# Side-chain swaps in a nanobody designed against a cupin domain protein

Target, a cupin type-2 domain-containing protein from Pseudomonadota: MLVGYIHKPKGTGARMHTHPNEQFNFVLKGTLHGSVDGHDFVAPQGTLIYIPADTPHTISATQEEDVIFLAIKDLSHGIIGTAVDGTMDGALYDPGFEPGATKA

Starting nanobody, numbered sequentially along the chain: QVQLQESGGGLVQAGGSLRLSCAASGNLSNILFMGWYRQAPGKEREFVAGIILGVIILYADSVKGRFTISRDNAKNTVYLQMNSLKPEDTAVYYCAVQDPTRAGSGKLSEYWGQGTQVTVSS

A model of the two together, with the target as the first chain:
């Protein structure tokens, strides 16, 4: 099990992507926006978001404030994701799980 | 279905302590999260403390070092030990459980207790 402390600056998002690991995001500060399996969400502090295995998803912070969240991901399938838009076939790390993305 | 029963609220002087309990019953096989939230009059409900996947313990910054969350697996009960209480801790405290049995769209099944009043006098 991998746990990441993610600081997402205001106005940033990530590409829609999938990965084989199920993942949980718990919002610590601010409000996390995103989509899981085509369903949009708005997640304020104290919200737990579940991303099932192999499910298209994206997350973002608004232009108004940063968001901080805890990302919890199982490692039985590694940490490599696949971009939904067909870019890059190599390693695509989720925010906070990149090599060298430690200690926030 | 999951049912939650809270207890342990009350009136206490500043600097005092209370211990809240939340007993869960029903279909508990897939509980992902158990935790505490609070809501003061005129304010939004805010996260206090929680246990994710039975092992990851989280606290809001405002209570860190003063509150301790724990659980008794045999009783399916989560406790919130609240020490060094301040008037700002006055709120209705809610126990919550989140369960992924209907997860598939980013939303978990949520179950909430009725709430227990904590009043800290100055």
């Amino acid at each position: 099990m991998l746990v990441g402390y993610i600081h997402k600056p205001k106005g940033t998002g990530a590409r829609m992507h999938t990965h084989p690991n199920e993942q949980f995001n718990f919002v610590l500060k601010g409000t996390l926006h995103g989509s899981v399996d085509g369903h949009d969400f708005v997640a304020p502090q104290g919200t737990l978001i579940y991303i099932p295995a192999d499910t298209p998803h994206t997350i973002s912070a608004t232009q108004e404030e940063d968001v901080i969240f805890l990302a919890i991901k199982d490692l039985s399938h590694g940490i490599i994701g696949t971009a939904v838009d067909g870019t890059m076939d190599g390693a695509l790390y989720d925010p906070g799980f990149e090599p060298g993305a430690t200690k926030a | 279905q999951v049912q939650l029963q809270e207890s342990g609220g009350g009136l206490v002087q500043a600097g005092g302590s209370l211990r809240l309990s939340c007993a869960a019953s029903g279909n508990l096989s897939n509980i992902l999260f158990m935790g505490w939230y609070r809501q003061a009059p005129g304010k939004e409900r805010e996260f206090v403390a929680g246990i994710i996947l039975g092992v990851i313990i989280l606290y809001a910054d405002s209570v860190k070092g003063r509150f301790t969350i724990s659980r008794d697996n045999a009783k399916n009960t989560v406790y919130l030990q609240m020490n060094s209480l301040k008037p700002e801790d006055t709120a209705v405290y809610y126990c919550a459980v989140q369960d992924p049995t209907r997860a598939g769209s980013g939303k978990l099944s949520e179950y909430w207790g009725q709430g227990t009043q904590v009043t800290v006098s100055s």

All structures and effects described here are computed predictions, and real binding may differ.

## 1. Mutant G106S

The swap G106S in CDR3 left predicted affinity essentially unchanged. Serine adds a small hydroxyl-bearing side chain and restricts the backbone more than glycine does. The nanobody had no reliably modelled binding position with either residue, so there were no contacts to compare, and the starting design remained the parent sequence.

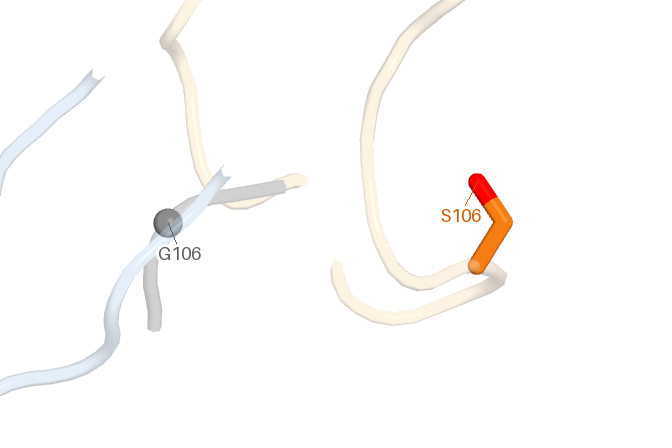
G106S with the old binder laid onto the new pose and no target residue near enough to draw; close-ups show the old side chain in gray, the new one in orange and target residues in blue. Dashes in these pictures mark polar contacts in a single prediction; some don't hold up in repeat predictions, and the text doesn't count them.

## 2. Mutant I52S

With I52S in CDR2, the nanobody was expected to be a weaker binder. Neither version settled into a well-defined complex, so contacts could not explain the result. The loss of a sizeable nonpolar side chain may have removed surface useful for binding. Ile52 was kept.

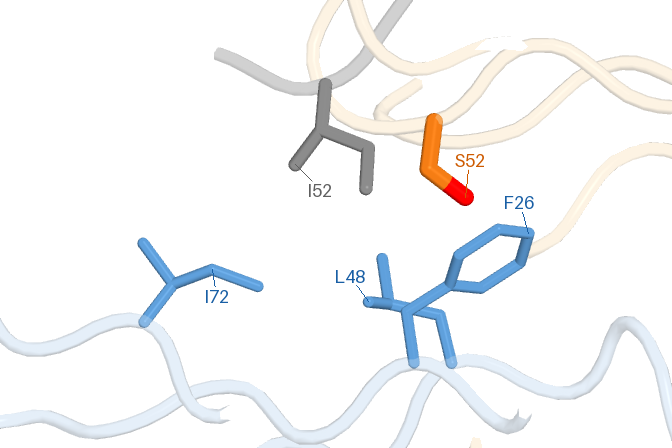
I52S with the target's Phe26, Leu48 and Ile72.

## 3. Mutant L58I

The predicted effect of L58I, also in CDR2, was positive. The nanobody now took up a defined position, with its Ile58 resting against Leu70 on a strand of the target. Leucine and isoleucine have the same size and nonpolar character, but isoleucine branches closer to the backbone and favors extended conformations. That difference may have improved the fit or steadied this stretch of the nanobody. The mutant became the parent sequence.

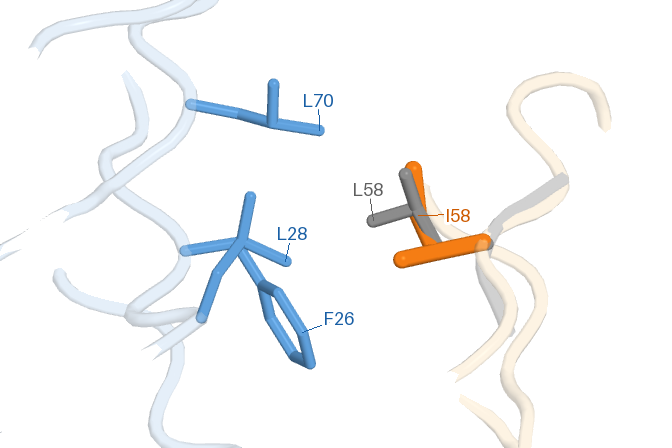
L58I with the target's Phe26, Leu28 and Leu70.

## 4. Mutant I52R

Predicted affinity was much lower with I52R. In the parent sequence, the nanobody's Ile52 lay against the target's Phe26, Leu48 and Ile72, a hydrophobic patch spread over several strands. With arginine, the complex could no longer be modelled with confidence. Burying a long, charged side chain without an acidic partner is costly, which probably accounted for the size of the loss. The swap was rejected.

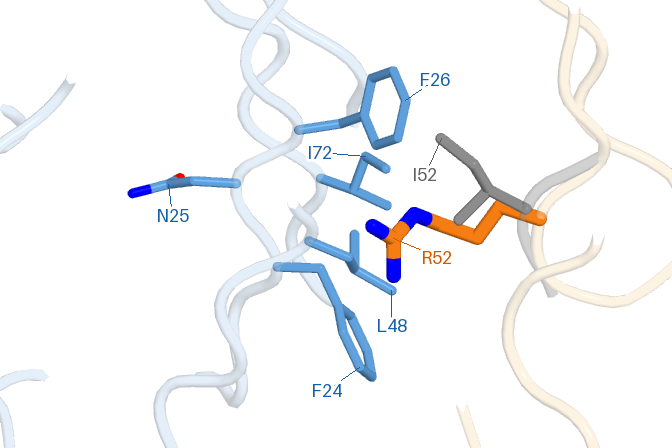
I52R laid onto the earlier design's pose, with the target's Phe24, Asn25, Phe26, Leu48 and Ile72.

## 5. Mutant Q98L

The CDR3 swap Q98L had a negative predicted effect. The nanobody's Gln98 had formed hydrogen bonds to the backbone of the target's Gly46 and Leu48, and had also packed against Leu48. The mutant's placement was uncertain. Leucine can supply packing, but its side chain cannot form hydrogen bonds, so it may have left polar groups on the target's backbone unsatisfied. Gln98 stayed.

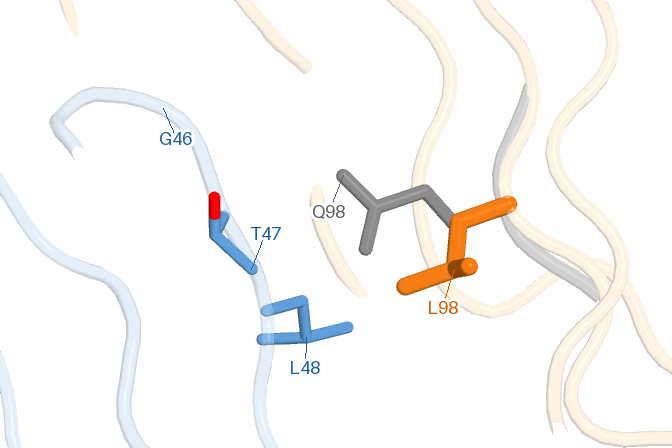
Q98L laid onto the earlier design's pose, with the target's Gly46, Thr47 and Leu48.

## 6. Mutant I52M, L108I

Combining I52M in CDR2 with L108I in CDR3 gave what was expected to be a weaker binder. Beforehand, the nanobody's Ile52 had contacted the target's Phe26, Leu48 and Ile72, while its Leu108 had leaned on the target's Leu48 and Tyr50. Afterwards, no dependable pose was found. Both swaps preserved nonpolar character, which suggested that shape or flexibility mattered as well. Their separate contributions were unknown, and neither was retained.

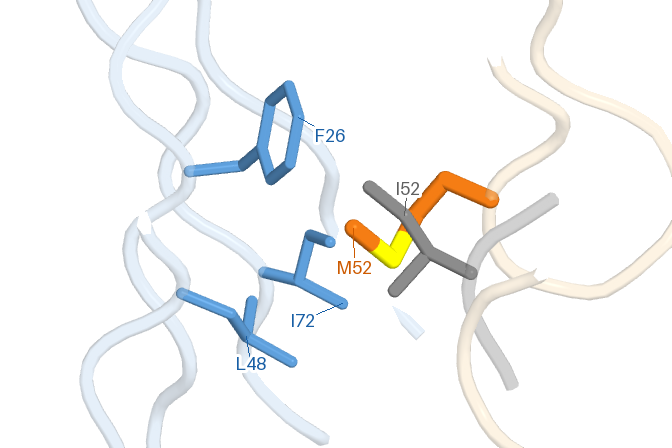
I52M with the target's Phe26, Leu48 and Ile72.

## 7. Mutant I58K

For I58K, the predicted effect was strongly negative. The contact between the nanobody's Ile58 and the target's Leu70 gave way to a poorly defined complex. Lysine brought a positive charge to a spot that had faced a hydrocarbon side chain. As with arginine at nanobody position 52, the likely cost was moving a charge out of water with nothing to compensate. The parent sequence was unchanged.

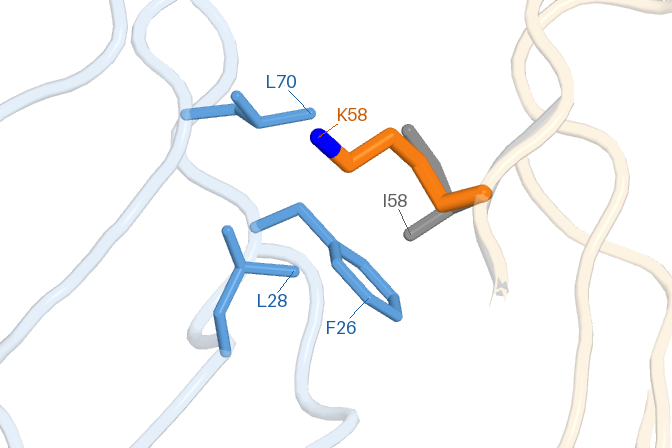
I58K laid onto the earlier design's pose, with the target's Phe26, Leu28 and Leu70.

## 8. Mutant S105V

S105V in CDR3 made little difference to predicted affinity. The nanobody's Ser105 had only grazed the target's Val36 and His39, whereas valine packed against the target's Asp37 and Pro52. Nonpolar contact with the proline may have been offset by a poor match with the charged aspartate. Closer contact alone brought no clear benefit, and Ser105 was retained.

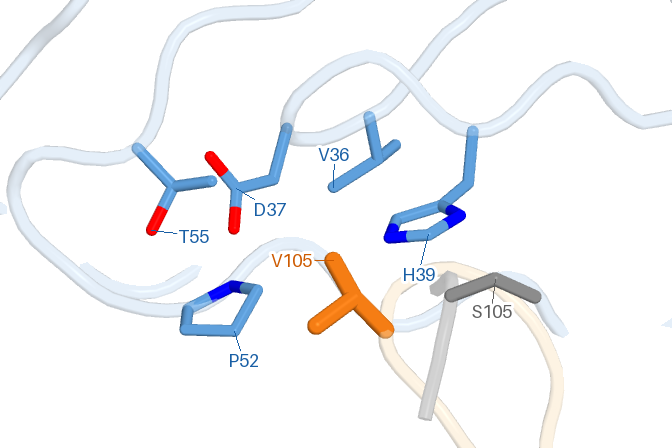
S105V with the target's Val36, Asp37, His39, Pro52 and Thr55.

## 9. Mutant I52F

The I52F mutant had lower predicted affinity. Isoleucine's packing against the target's Phe26, Leu48 and Ile72 was replaced by an uncertain binding mode. Phenylalanine is hydrophobic, but its broad, rigid ring may not have fitted the same space. Together with the serine, arginine and methionine-containing mutants, this suggested a site that favored both the nonpolar character and the compact shape of isoleucine. Ile52 again stayed.

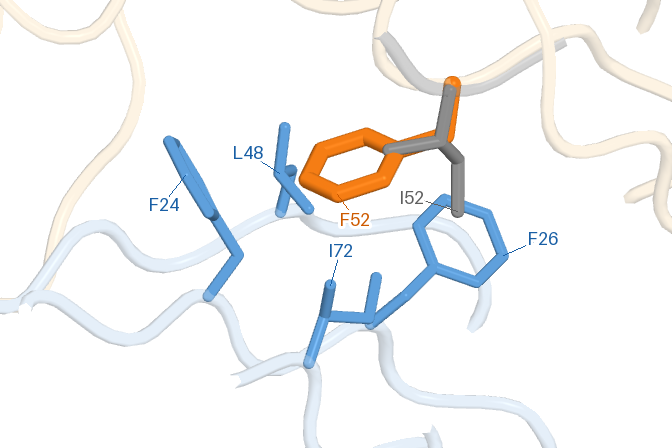
I52F laid onto the earlier design's pose, with the target's Phe24, Phe26, Leu48 and Ile72.

## 10. Mutant I56T

I56T in CDR2 was expected to make the nanobody a weaker binder. Its Ile56 had rested on the target's Ile72, and with threonine the model gave no firm placement. Threonine keeps the branch next to the backbone but is shorter and carries a hydroxyl. The result suggested that branching alone was insufficient here, and that nonpolar bulk was needed. The swap was not adopted.

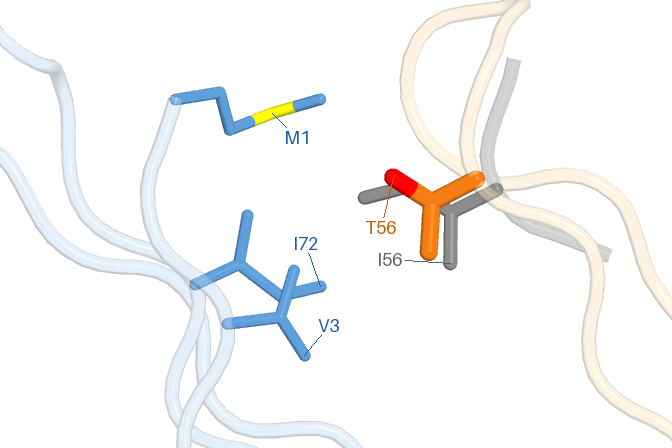
I56T with the target's Met1, Val3 and Ile72.

## 11. Mutant P100L

Predicted affinity was higher with P100L in CDR3. The nanobody's Pro100 had made no consistent contact, whereas leucine reached the aromatic rings of the target's Phe24 and Tyr50. Elsewhere, the nanobody's Arg102 gained a salt bridge to the target's Glu22, and its Gln98 lost the hydrogen bond to the backbone of the target's Leu48. The benefit plausibly came from the new hydrophobic packing, perhaps helped by a loop freed from proline's backbone constraint. This mutant became the parent sequence.

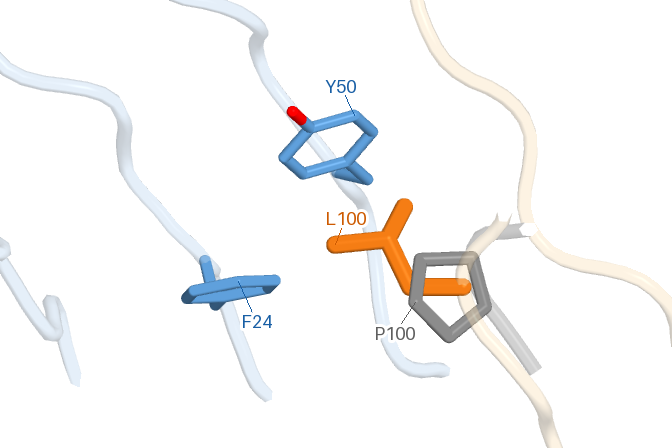
P100L with the old binder laid onto the new pose, showing the target's Phe24 and Tyr50.

## 12. Mutant L32I

The CDR1 swap L32I had a positive predicted effect. Both leucine and isoleucine packed against the target's Phe24, and the salt bridge from the nanobody's Arg102 to the target's Glu22 disappeared, so the contacts did not explain the gain. A subtler change in fit or loop conformation was possible. Ile32 was carried forward.

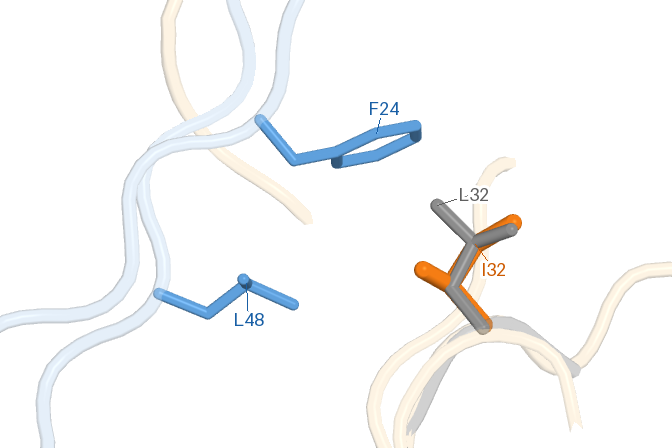
L32I with the target's Phe24 and Leu48.

## 13. Mutant I32T, F33I, S105T

With I32T and F33I in CDR1 and S105T in CDR3, predicted affinity was lower. The nanobody's Thr32 did not maintain isoleucine's contact with the target's Phe24. Its Ile33 still met the target's Phe26 and Leu48, as phenylalanine had, while its Thr105 lost serine's faint contact with the target's Val36 and His39.

The whole nanobody also shifted. Its Ile52 moved from the target's Ile72 to Leu70, its Ile56 left the target's Ile72, and its Ile58 left the target's Phe26. In exchange, the nanobody's Tyr59 made a backbone hydrogen bond with the target's Gln45, and its Gln98 packed against the target's Leu48. Disturbed hydrophobic packing was a plausible cause of the loss, but no single swap could be blamed. All three were discarded.

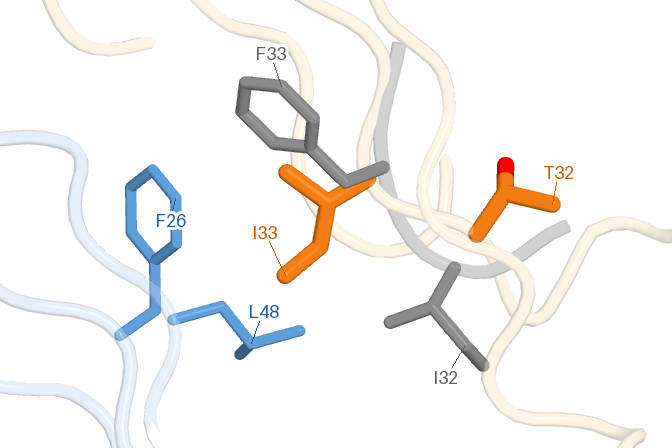
F33I and I32T with the old binder laid onto the new pose, showing the target's Phe26 and Leu48.

## 14. Mutant I32V, I58V, A103R

The mutant carrying I32V in CDR1, I58V in CDR2 and A103R in CDR3 was expected to be a stronger binder. The nanobody's Val32 preserved the contact with the target's Phe24. Its Ile58 had by this stage touched the target's Phe26, Leu28 and Leu70, and the shorter valine kept Phe26 and Leu28. Its Ala103 had lacked a stable partner, whereas Arg103 formed a salt bridge with the target's Glu22 and a backbone hydrogen bond with the target's Tyr50.

Here an added charge had an acidic partner, while both valines remained nonpolar and branched. The arginine offered a plausible explanation for the gain, although its effect was not isolated. All three swaps entered the parent sequence.

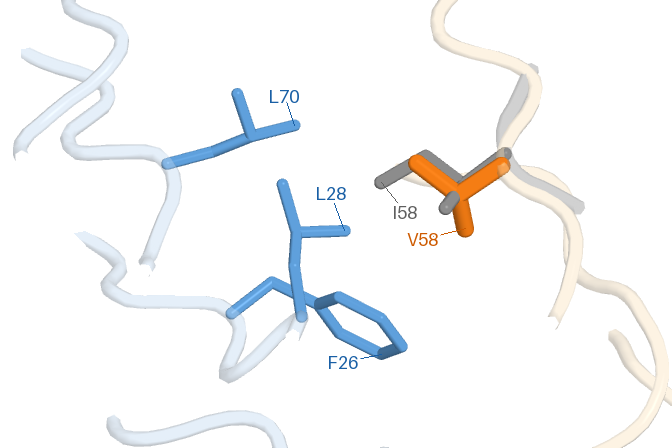
I58V with the target's Phe26, Leu28 and Leu70.

## 15. Mutant K107Y

The predicted effect of K107Y in CDR3 was neutral. The nanobody's Lys107 had brushed the target's Tyr50, and tyrosine made similarly marginal contact with the target's His39. Tolerance of such different side chains suggested a peripheral position that contributed little. Lys107 was kept.

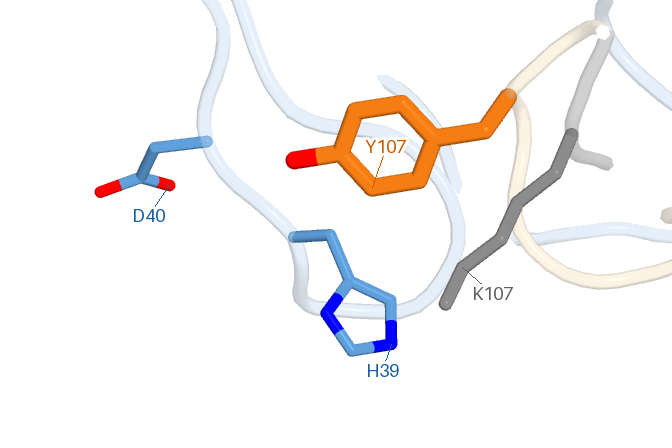
K107Y with the target's His39 and Asp40.

## 16. Mutant V58G

V58G resulted in lower predicted affinity. The nanobody's Val58 had packed against the target's Phe26 and Leu28, but glycine was left only just within reach of Leu28. A new contact between the nanobody's framework residue Phe47 and the target's Gln45 did not make up the difference. Removing the side chain probably uncovered hydrophobic surface and loosened the backbone, consistent with a preference for isoleucine or valine here. Val58 remained.

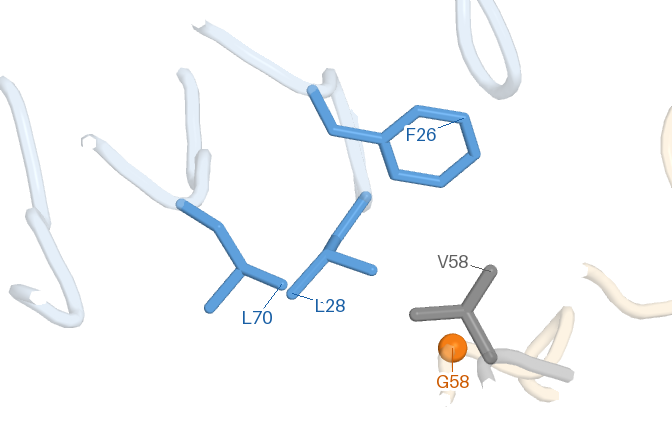
V58G with the target's Phe26, Leu28 and Leu70.

## 17. Mutant G104R, G106S

Together, G104R and G106S in CDR3 had a positive predicted effect. The nanobody's Arg104, like the glycine before it, only skimmed the target's Pro52. Its Gly106 had lightly touched the target's Tyr50 and Pro52, whereas Ser106 packed against the target's Val36 and Pro52. Replacing both glycines may also have made the loop less flexible. G106S alone had been neutral in the starting design, but that nanobody lacked a defined pose, so the credit here could not be assigned to either swap. Both were retained.

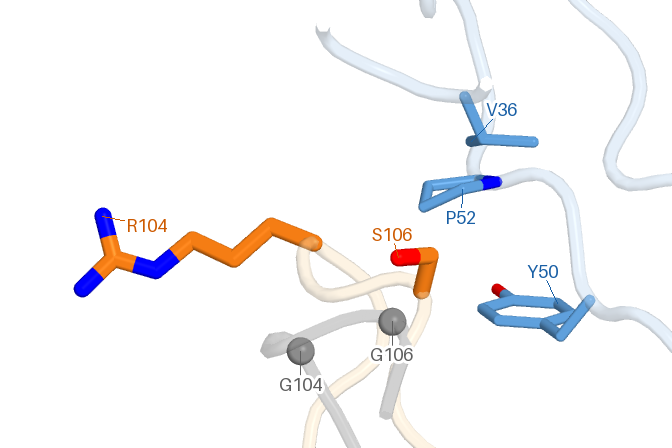
G106S and G104R with the target's Val36, Tyr50 and Pro52.

## Final design and preferences of the target

The last mutant was the best design overall. It differed from the start by L32V, L58V, P100L, A103R, G104R and G106S, had a confidently modelled interface, and was expected to be a much stronger binder.

Final nanobody: QVQLQESGGGLVQAGGSLRLSCAASGNLSNIVFMGWYRQAPGKEREFVAGIILGVIIVYADSVKGRFTISRDNAKNTVYLQMNSLKPEDTAVYYCAVQDLTRRRSSKLSEYWGQGTQVTVSS

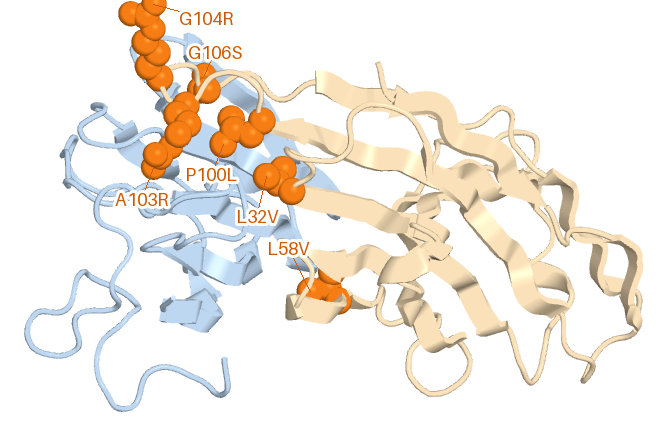
The whole final complex, with the target in pale blue, the nanobody in pale orange and the side chains that differ from the start as orange spheres.

The predictions favored nonpolar side chains covering the target's hydrophobic strands. In CDR1, the nanobody's Val32 met the target's Phe24, and its Phe33 met Phe26 and Leu48. In CDR2, Ile52 contacted the target's Phe26 and Ile72, Leu53 its Phe24, Ile56 its Met1, Val3 and Ile72, and Val58 its Phe26 and Leu28. Compact, branched side chains did best: isoleucine at nanobody positions 52 and 56, and isoleucine or valine at 32 and 58. The framework, which was never varied, also contributed, with Phe47 against the target's Phe26 and Gly46, and Tyr37 hydrogen-bonded to the backbone of that glycine.

In CDR3, the predictions favored leucine at position 100 against the target's Tyr50, alongside Leu108 on the target's Leu48 and Tyr50. The best design also placed the nanobody's Arg103 opposite the target's Glu22 and its small Ser106 against the target's Val36 and Pro52, though both arrived with other swaps. Glutamine was preferred to leucine at nanobody position 98 when tested, but was not among the final contacts. Single swaps at positions 105 and 107 mattered little.

Above all, the predictions argued against a positive charge at nanobody positions 52 and 58, which faced the hydrophobic patch. They also disfavored serine or an aromatic ring at 52, threonine at 56, and glycine or the original leucine at 58.